# Side-chain preferences of a nanobody against a DsrE family protein

An arginine projecting from a helix of the target, a DsrE family protein, lies against two tryptophans of the starting nanobody and marks the site examined here. Every structure and every effect on binding comes from a predictive model's assessment of the interface, not from measurement.

Target sequence: MANIFMKSSWGSDDPTRAAMVFGHGNALARAGHSIRIFLVGEAAPLAIEAVRASLFPVGWPSLAEQWRECVALGVDILVCDACRQARGVTPESIKDSGARIGTPADFVAGVEWSDKIVAE

Starting nanobody: QVQLVESGGGMVQPGGSLRLSCAASGFDFDILVLSWVRRAPGKGPEWVSDIIVKLDKTWYADSVKGRFTISRDNAKNTLYLQMNSLKPEDTALYYCARLTREDGRVREHWGQGTQVTVSS

Co-folded model of the target and the binder:
Amino acid sequence: MANIFMKSSWGSDDPTRAAMVFGHGNALARAGHSIRIFLVGEAAPLAIEAVRASLFPVGWPSLAEQWRECVALGVDILVCDACRQARGVTPESIKDSGARIGTPADFVAGVEWSDKIVAE
Amino acid sequence: QVQLVESGGGMVQPGGSLRLSCAASGFDFDILVLSWVRRAPGKGPEWVSDIIVKLDKTWYADSVKGRFTISRDNAKNTLYLQMNSLKPEDTALYYCARLTREDGRVREHWGQGTQVTVSS
């Protein structure tokens, strides 16, 4: 049982890598760990349902399916505030996705909270 | 001993409606997700809809949005799926499922399914 902070910067630029943080987060959450995922850069638009529905990893379940499972398992998904603003991702899209907006202070808090860090 | 029992399936003409029920018993655990999943002839399982218990949030597969409604009655420990505007492609064995957390670990529980057949 550990607190695990995860970070990913992958989105539509690489659908397979974009999905890995969620697939690994789901496996870890199923094993009983507490998971926070912090999405930066090109990962920020994943908070948009239409984007998730359009990304199909090679050899992994769909990104939309993996995101739904993360939310269902209580994985705490944060979307970088600066990154989402730069890409036109609205607070409404983030709320509807089950994620929340993350600031630099939230990133620091996540690192300090964690026992382990995983970066994709 | 946990049990999920689906009912309400049957034959219906295209454009018709059915309401599926799933009675649950023996669950002495935290329930994370209540789900409907279907398996059409010759196909693998297809996710239909979820209730995320903690958030009271519902999600639907694109193929059923606007036509199907998931709901629950906590007093009766029963999950429902209202299916309207049914199409031949909705023909499948419909399962209810629960995702639970038991002793820190995630477990899946499935019913035996109820058959829905949509044909003229």
């Amino acid at each position: 049982m550990a607190n695990i902070f995860m970070k990913s910067s992958w989105g539509s630029d690489d659908p397979t890598r974009a999905a890995m943080v969620f697939g690994h987060g789901n496996a870890l959450a199923r094993a009983g760990h507490s998971i926070r995922i912090f999405l930066v850069g090109e990962a920020a638009p994943l908070a948009i349902e239409a984007v998730r529905a359009s990304l199909f990893p090679v050899g992994w379940p769909s990104l939309a399916e993996q995101w739904r499972e993360c939310v269902a398992l209580g994985v705490d998904i944060l979307v970088c505030d600066a990154c989402r603003q730069a890409r036109g991702v609205t607070p409404e899209s983030i709320k509807d996705s089950g994620a929340r907006i993350g600031t630099p202070a939230d990133f620091v808090a996540g690192v300090e909270w964690s026992d382990k860090i995983v970066a994709e | 001993q946990v049990q999920l029992v689906e009912s309400g399936g049957g034959m219906v003409q295209p454009g018709g409606s059915l309401r599926l029920s799933c009675a649950a018993s023996g669950f002495d655990f935290d329930i994370l997700v209540l789900s409907w999943v279907r398996r059409a002839p010759g196909k693998g399982p297809e996710w239909v809809s979820d209730i995320i218990v903690k958030l009271d949030k519902t999600w639907y597969a694109d193929s059923v949005k606007g036509r199907f409604t998931i709901s629950r009655d906590n007093a009766k420990n029963t999950l429902y799926l209202q299916m309207n505007s049914l199409k031949p492609e909705d023909t499948a064995l419909y399962y209810c499922a629960r995702l639970t957390r038991e002793d820190g670990r995630v477990r899946e529980h499935w019913g035996q399914g109820t058959q829905v057949t949509v044909s003229s």

Numbering is sequential along each chain and follows no antibody scheme. That arginine is Arg68, and the binder's tryptophans are Trp47 and Trp59. Target Val71, Ala72 and Leu73 form a hydrophobic patch beside it, while Arg30, Glu49 and Asp96 add charges. All mutations are in the binder, and each variant is built on and compared with the incumbent, the best design so far.

## 1. Positions 54 and 106

The first variant mutates lysine 54 to arginine in CDR2 and valine 106 to isoleucine in CDR3. Lys54 has no stable partner, whereas Val106 contacts target Arg30 and Leu73 and shares a backbone hydrogen bond with Arg30.

The pair is predicted to strengthen binding and is kept. Arg54 grazes target Val71, Gly74 and Val75, and Ile106 retains the packing without the hydrogen bond. Either mutation could be responsible.

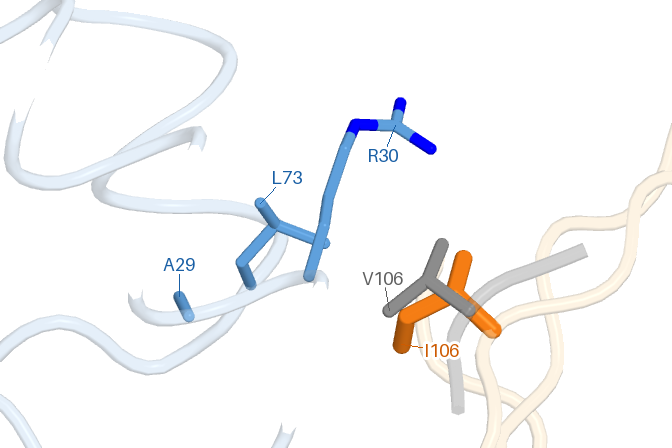
Valine 106 (gray, old) to isoleucine (orange, new), with target Ala29, Arg30 and Leu73 in blue. Each close-up shows one of several predicted models, with close polar atoms joined by dashes; some don't hold up in repeat predictions, and the text doesn't count them.

## 2. Position 33

Valine 33 to alanine shortens a CDR1 side chain that rests on target Ala72. This variant ranks far better and becomes the incumbent. Ala33 only brushes Ala72, so the smaller group may let the surrounding loops settle more comfortably against the helix.

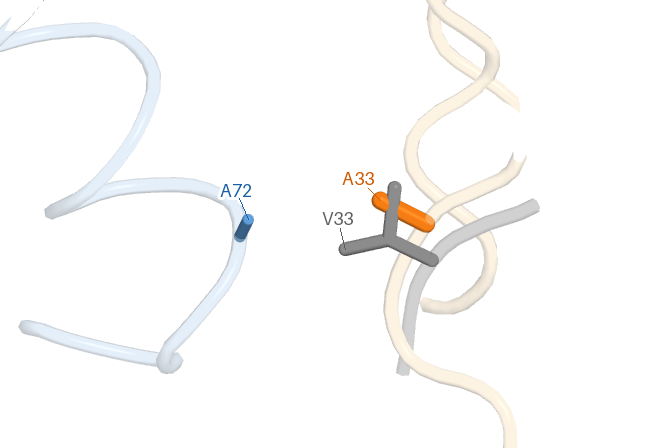
Valine 33 to alanine beside target Ala72.

## 3. Positions 57 and 59

Lysine 57 to asparagine accompanies tryptophan 59 to asparagine in CDR2. Lys57 meets target Asp96 through packing, a salt bridge and a hydrogen bond to its backbone; Trp59 covers target Arg68, Val71 and Ser97.

Predicted binding is much weaker, and no reliable pose emerges. Two short amides probably cannot replace the lysine's reach and the indole's broad face.

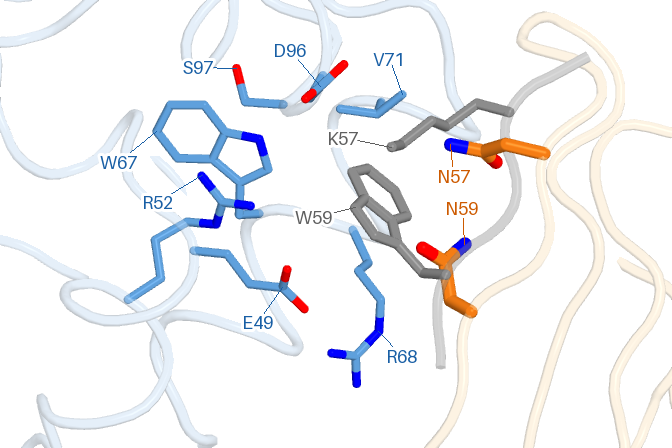
Lysine 57 and tryptophan 59 to asparagine, near target Arg68, Val71 and Asp96.

## 4. Positions 32, 54 and 59

This variant combines leucine 32 to methionine in CDR1, arginine 54 to tryptophan and tryptophan 59 to glutamine. Leu32 skims target Ala72 and Leu73, Arg54 contacts target Gly74 and hydrogen-bonds to the Val71 backbone, and Trp59 packs as before.

It ranks far worse and cannot be placed with confidence. Losing the ring at 59 is a plausible cause, though the other mutations may contribute.

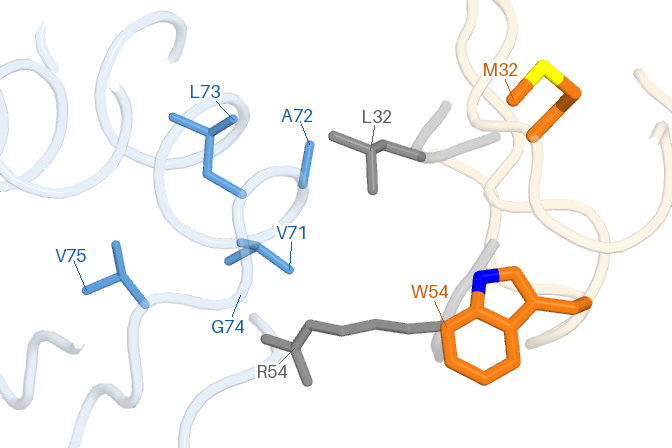
Arginine 54 to tryptophan and leucine 32 to methionine, overlaid on the earlier pose near target Val71 to Val75.

## 5. Positions 31, 57 and 101

The mutations are isoleucine 31 to valine in CDR1, lysine 57 to leucine and arginine 101 to lysine in CDR3. Ile31 lacks a lasting contact, Lys57 pairs with target Asp96, and Arg101 grazes target Leu73.

Expected to enhance affinity, all three are carried forward. Leu57 lies against Asp96 without polar bonds, while Val31 and Lys101 have no stable partners. Binder Leu55 and Leu99 gain packing on target Gly98 and Ala72, respectively, which may outweigh the lost salt bridge.

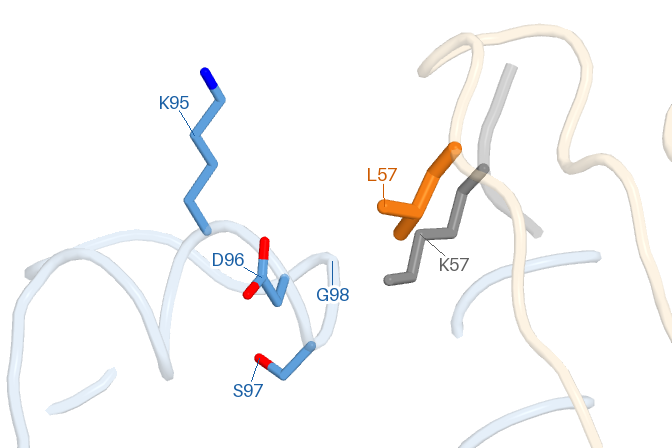
Lysine 57 to leucine beside target Lys95 to Gly98.

## 6. Positions 59 and 108

Tryptophan 59 to lysine is paired with glutamate 108 to isoleucine in CDR3. Besides its packing, Trp59 now hydrogen-bonds to the target's Asp96 backbone, and Glu108 forms a salt bridge with target Arg30.

The variant is expected to be a much weaker binder, and its pose is uncertain. Isoleucine cannot form that bridge, and lysine is probably ill suited beside the positive target Arg68.

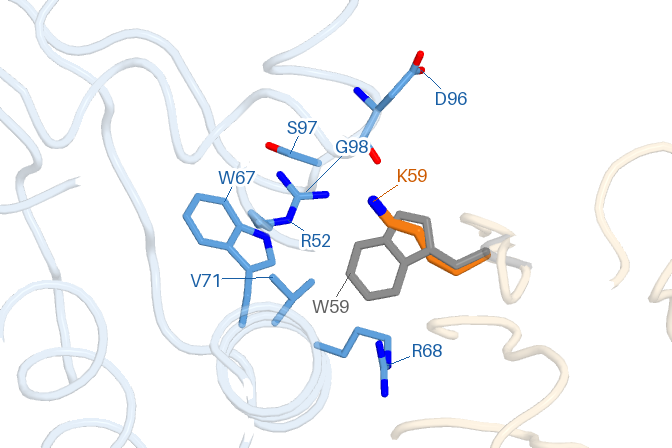
Tryptophan 59 to lysine, overlaid on the earlier pose near target Arg68, Val71 and Asp96.

## 7. Positions 50 and 57

Aspartate 50 to glycine and leucine 57 to glycine alter CDR2, where Asp50 lightly touches target Arg68 and Leu57 rests on target Asp96. The result ranks far worse, with no dependable pose. Glycines offer no side-chain packing and may loosen the region that carries binder Trp59.

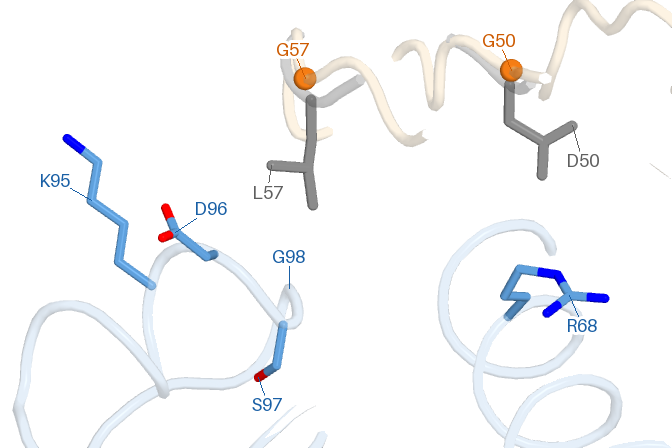
Aspartate 50 and leucine 57 to glycine, overlaid on the earlier pose near target Arg68 and Asp96.

## 8. Positions 34 and 107

Leucine 34 to histidine in CDR1 and arginine 107 to lysine in CDR3 replace residues without persistent target contacts. Predicted binding is essentially unchanged, and the incumbent stays. Neither replacement engages the target, which probably explains the tolerance.

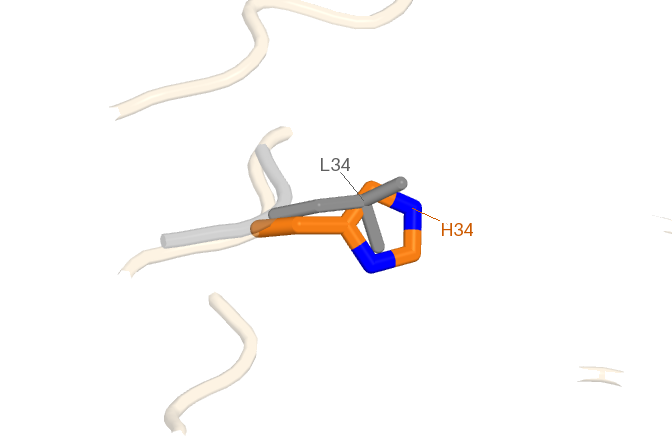
Leucine 34 to histidine, with no target residue near enough to draw.

## 9. Position 52

Isoleucine 52 to phenylalanine enlarges a CDR2 residue seated on target Val71 and Ala72. The variant is predicted to bind worse. Phe52 keeps both contacts and reaches target Arg68, which gains a salt bridge to binder Asp50. However, binder Trp59 loses its hydrogen bond to target Asp96 and its packing on Ser97, suggesting that the added bulk disturbs it.

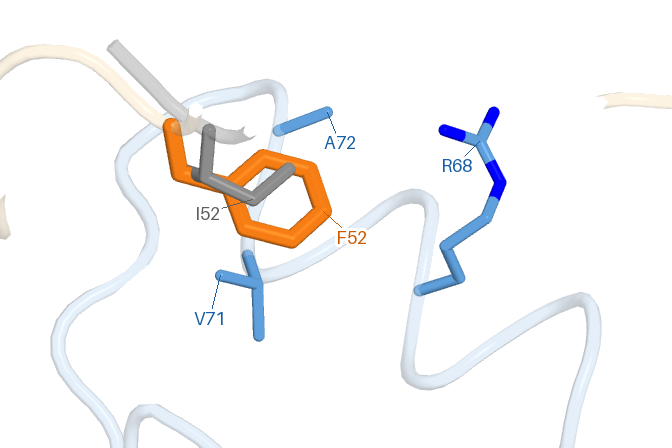
Isoleucine 52 to phenylalanine beside target Arg68, Val71 and Ala72.

## 10. Positions 59 and 106

Tryptophan 59 to asparagine comes with isoleucine 106 to aspartate. Trp59 spans target Arg68, Val71, Asp96 and Ser97, and Ile106 leans on target Arg30 and Leu73.

The mutations are expected to reduce affinity sharply, and the pose is unresolved. Both put small polar groups where hydrophobic packing probably matters.

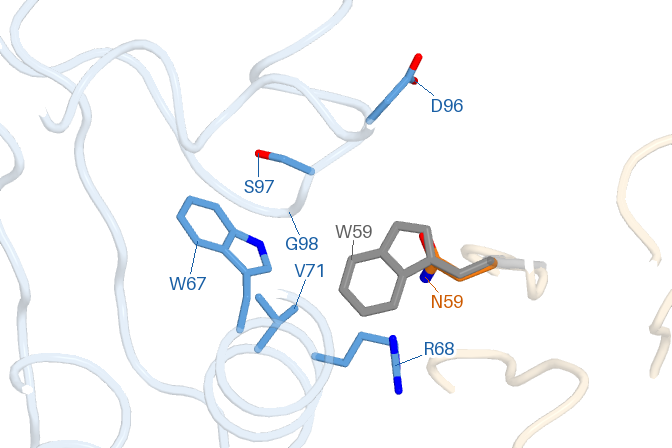
Tryptophan 59 to asparagine, overlaid on the earlier pose near target Arg68, Val71 and Ser97.

## 11. Positions 59 and 99

Tryptophan 59 to tyrosine changes the ring over target Arg68 and Val71, while leucine 99 to valine shortens a CDR3 contact with target Ala72.

This variant ranks far worse. Tyr59 hydrogen-bonds to the target backbone at Asp96 and Gly98 but lacks the indole's packing, and Val99 merely skims Ala72 and Leu73. Although binder Ala33 gains packing on Ala72, binder Leu57 and Ile106 lose it on target Asp96 and Arg30, respectively. Hydrogen bonds apparently do not compensate.

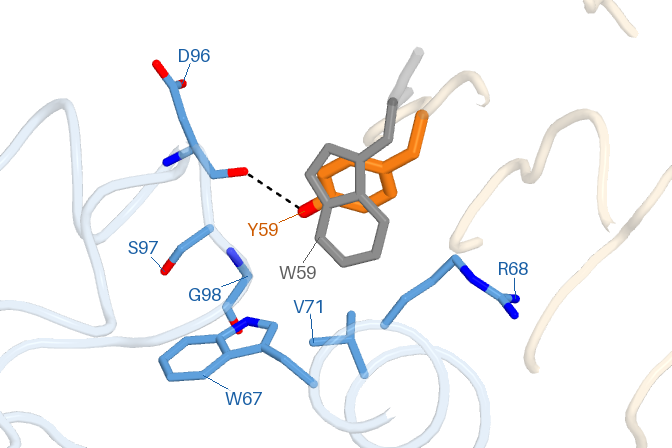
Tryptophan 59 to tyrosine near target Arg68, Asp96 and Gly98.

## 12. Positions 52, 57 and 99

Isoleucine 52 to tryptophan, leucine 57 to phenylalanine and leucine 99 to tyrosine replace aliphatic residues that together cover target Val71, Ala72 and Asp96. Binding is predicted to weaken greatly, and no trustworthy pose is found. Three larger rings may overfill the available space.

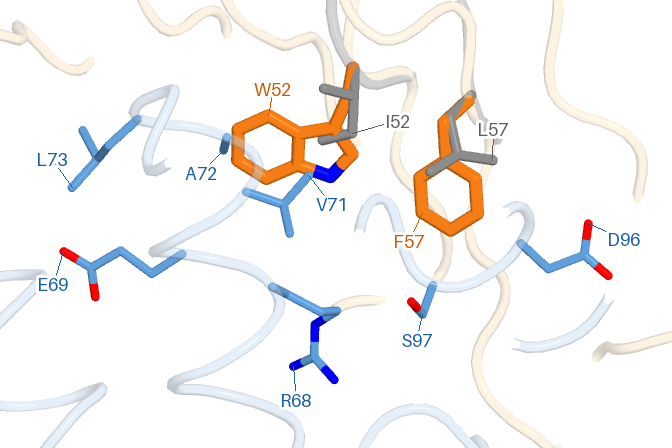
Isoleucine 52 to tryptophan and leucine 57 to phenylalanine, overlaid on the earlier pose near target Val71, Ala72 and Asp96.

## 13. Positions 32, 50 and 99

Here leucine 32 to tyrosine joins aspartate 50 to serine and leucine 99 to tryptophan. The original residues touch target Leu73, Arg68 (lightly) and Ala72, respectively.

The variant ranks far worse and adopts a different pose. Tyr32 meets target Asp13 and Glu42, Ser50 hydrogen-bonds to the target's Arg87 backbone, and Trp99 contacts target Gly41, Glu42, Cys83 and Arg87. The rings may not fit the original site.

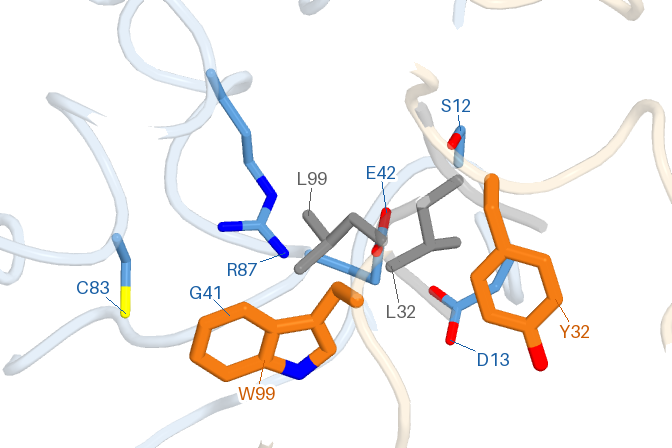
Leucine 99 to tryptophan and leucine 32 to tyrosine near target Asp13, Glu42 and Arg87, with the old binder superposed on the new pose.

## 14. Positions 52 and 59

Isoleucine 52 to leucine and tryptophan 59 to tyrosine change two residues that share target Val71. A much weaker binder is expected.

Leu52 trades target Ala72 for Arg68. Tyr59 keeps Arg68 and hydrogen-bonds to the target's Asp96 and Ser97 backbones, but leaves Val71. Binder Leu57 and Leu99 also lose their packing. These losses seem to outweigh a new salt bridge from binder Asp50 to Arg68 and the separation of binder Asp62 from the like-charged target Glu49.

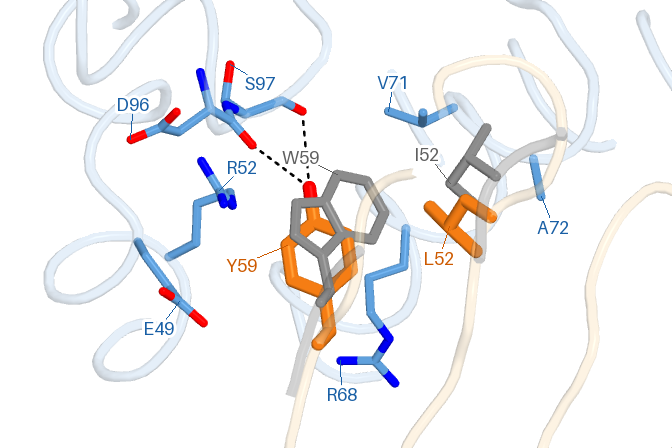
Tryptophan 59 to tyrosine and isoleucine 52 to leucine near target Arg68, Val71 and Asp96.

## 15. Position 101

Lysine 101 to arginine reverses an earlier mutation at a residue with no stable partner. The ranking hardly moves, so Lys101 remains. Arg101 hydrogen-bonds to the target's Leu73 backbone, a peripheral interaction that water may satisfy equally well.

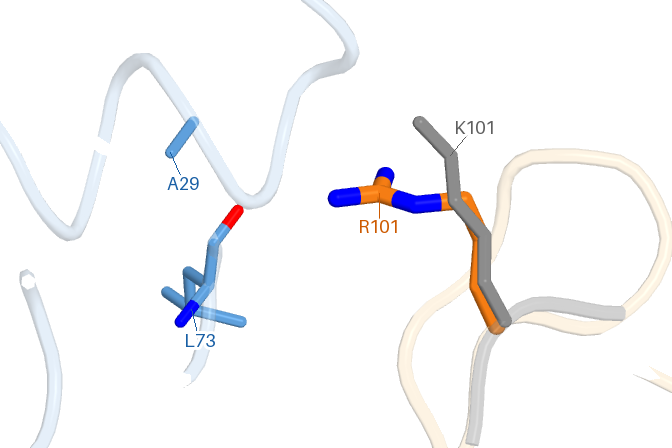
Lysine 101 to arginine near target Ala29 and Leu73.

## 16. Positions 31, 53 and 100

Valine 31 to arginine, valine 53 to isoleucine and threonine 100 to valine alter one residue in each CDR, none in sustained contact with the target. Together they are predicted to weaken binding.

The new residues likewise stay clear. Target Ala72 exchanges binder Ile52 for Ala33 as a packing partner, and binder Ile106 gains a backbone hydrogen bond with target Arg30. These shifts do not clearly explain the decline.

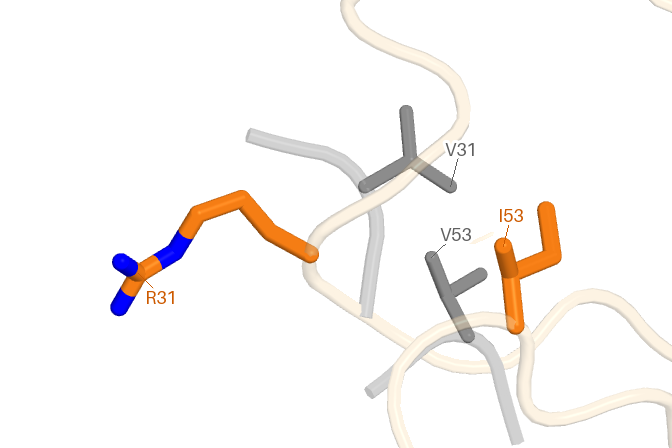
Valine 31 to arginine and valine 53 to isoleucine, with the old binder superposed on the new pose and no target residue in range.

## 17. Positions 59 and 108

Tryptophan 59 to isoleucine replaces the ring spanning target Arg68, Val71, Asp96 and Ser97, and glutamate 108 to tyrosine replaces the partner of target Arg30.

The variant is predicted to bind far worse. Ile59 retains only Arg68, and Tyr108 finds no lasting contact. Both losses probably count, despite a new hydrogen bond from binder Arg54 to the target's Val75 backbone.

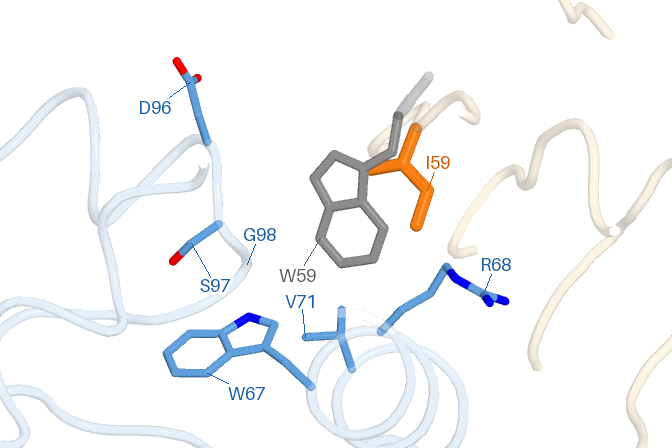
Tryptophan 59 to isoleucine near target Arg68, Val71 and Asp96.

## 18. Position 100

Threonine 100 to valine, alone, removes a CDR3 hydroxyl with no regular target partner. Expected affinity is about the same, and the incumbent stands. Val100 also makes no stable contact. The decline in variant 16 therefore probably involves position 31 or 53, or the combination.

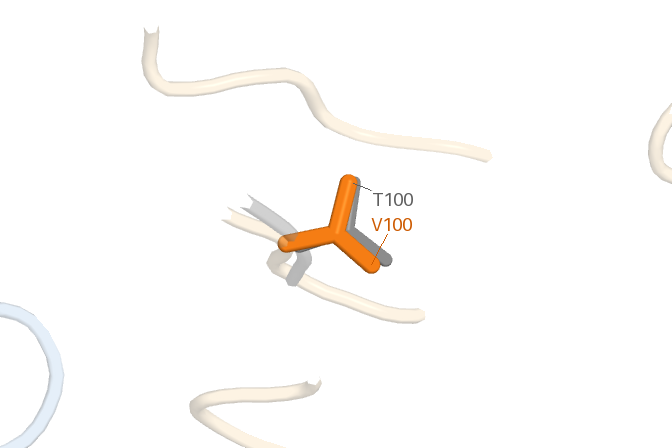
Threonine 100 to valine, with no target residue near enough to draw.

## What the predictions favor

The best design is variant 5, which ranks far better than the start and has a confidently predicted interface. It carries Val31, Ala33, Arg54, Leu57, Lys101 and Ile106 in place of the starting residues.

Final nanobody: QVQLVESGGGMVQPGGSLRLSCAASGFDFDVLALSWVRRAPGKGPEWVSDIIVRLDLTWYADSVKGRFTISRDNAKNTLYLQMNSLKPEDTALYYCARLTKEDGRIREHWGQGTQVTVSS

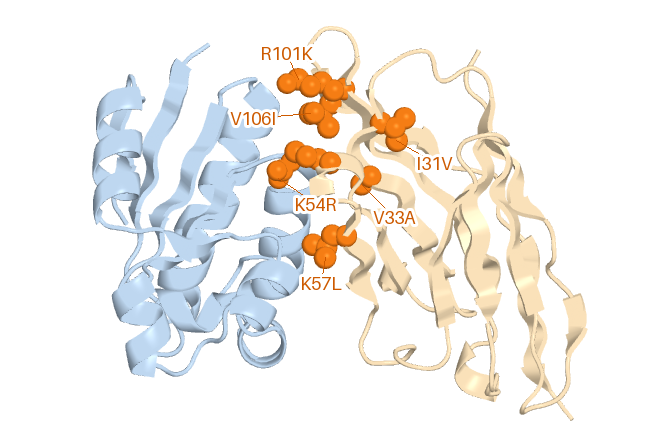
The final complex, with the target pale blue, the binder pale orange and side chains that differ from the start as orange spheres.

The predictions favor tryptophan at binder position 59, where one side chain packs against target Arg68, Val71 and Ser97 and hydrogen-bonds to the Asp96 backbone. Every variant replacing it ranks far worse, even with tyrosine, although none changes it alone.

Around it, they favor medium aliphatic side chains: binder Ile52, Leu99, Leu32 and Ile106 over the target's Val71 to Leu73 patch, and binder Leu57 and Leu55 against target Asp96 and Gly98. Single mutations give the clearest evidence on size, with alanine strongly preferred to valine at 33 and isoleucine preferred to phenylalanine at 52. Binder Trp47 and Arg54 add packing on target Arg68 and Gly74, while binder Glu108 and Lys65 form salt bridges with target Arg30 and Glu49, though their separate contributions are untested.

The predictions disfavor added aromatic bulk over the hydrophobic patch, paired glycines in CDR2 and small polar replacements for packing residues. On this surface, they reward a close hydrophobic fit more consistently than extra hydrogen bonds or salt bridges.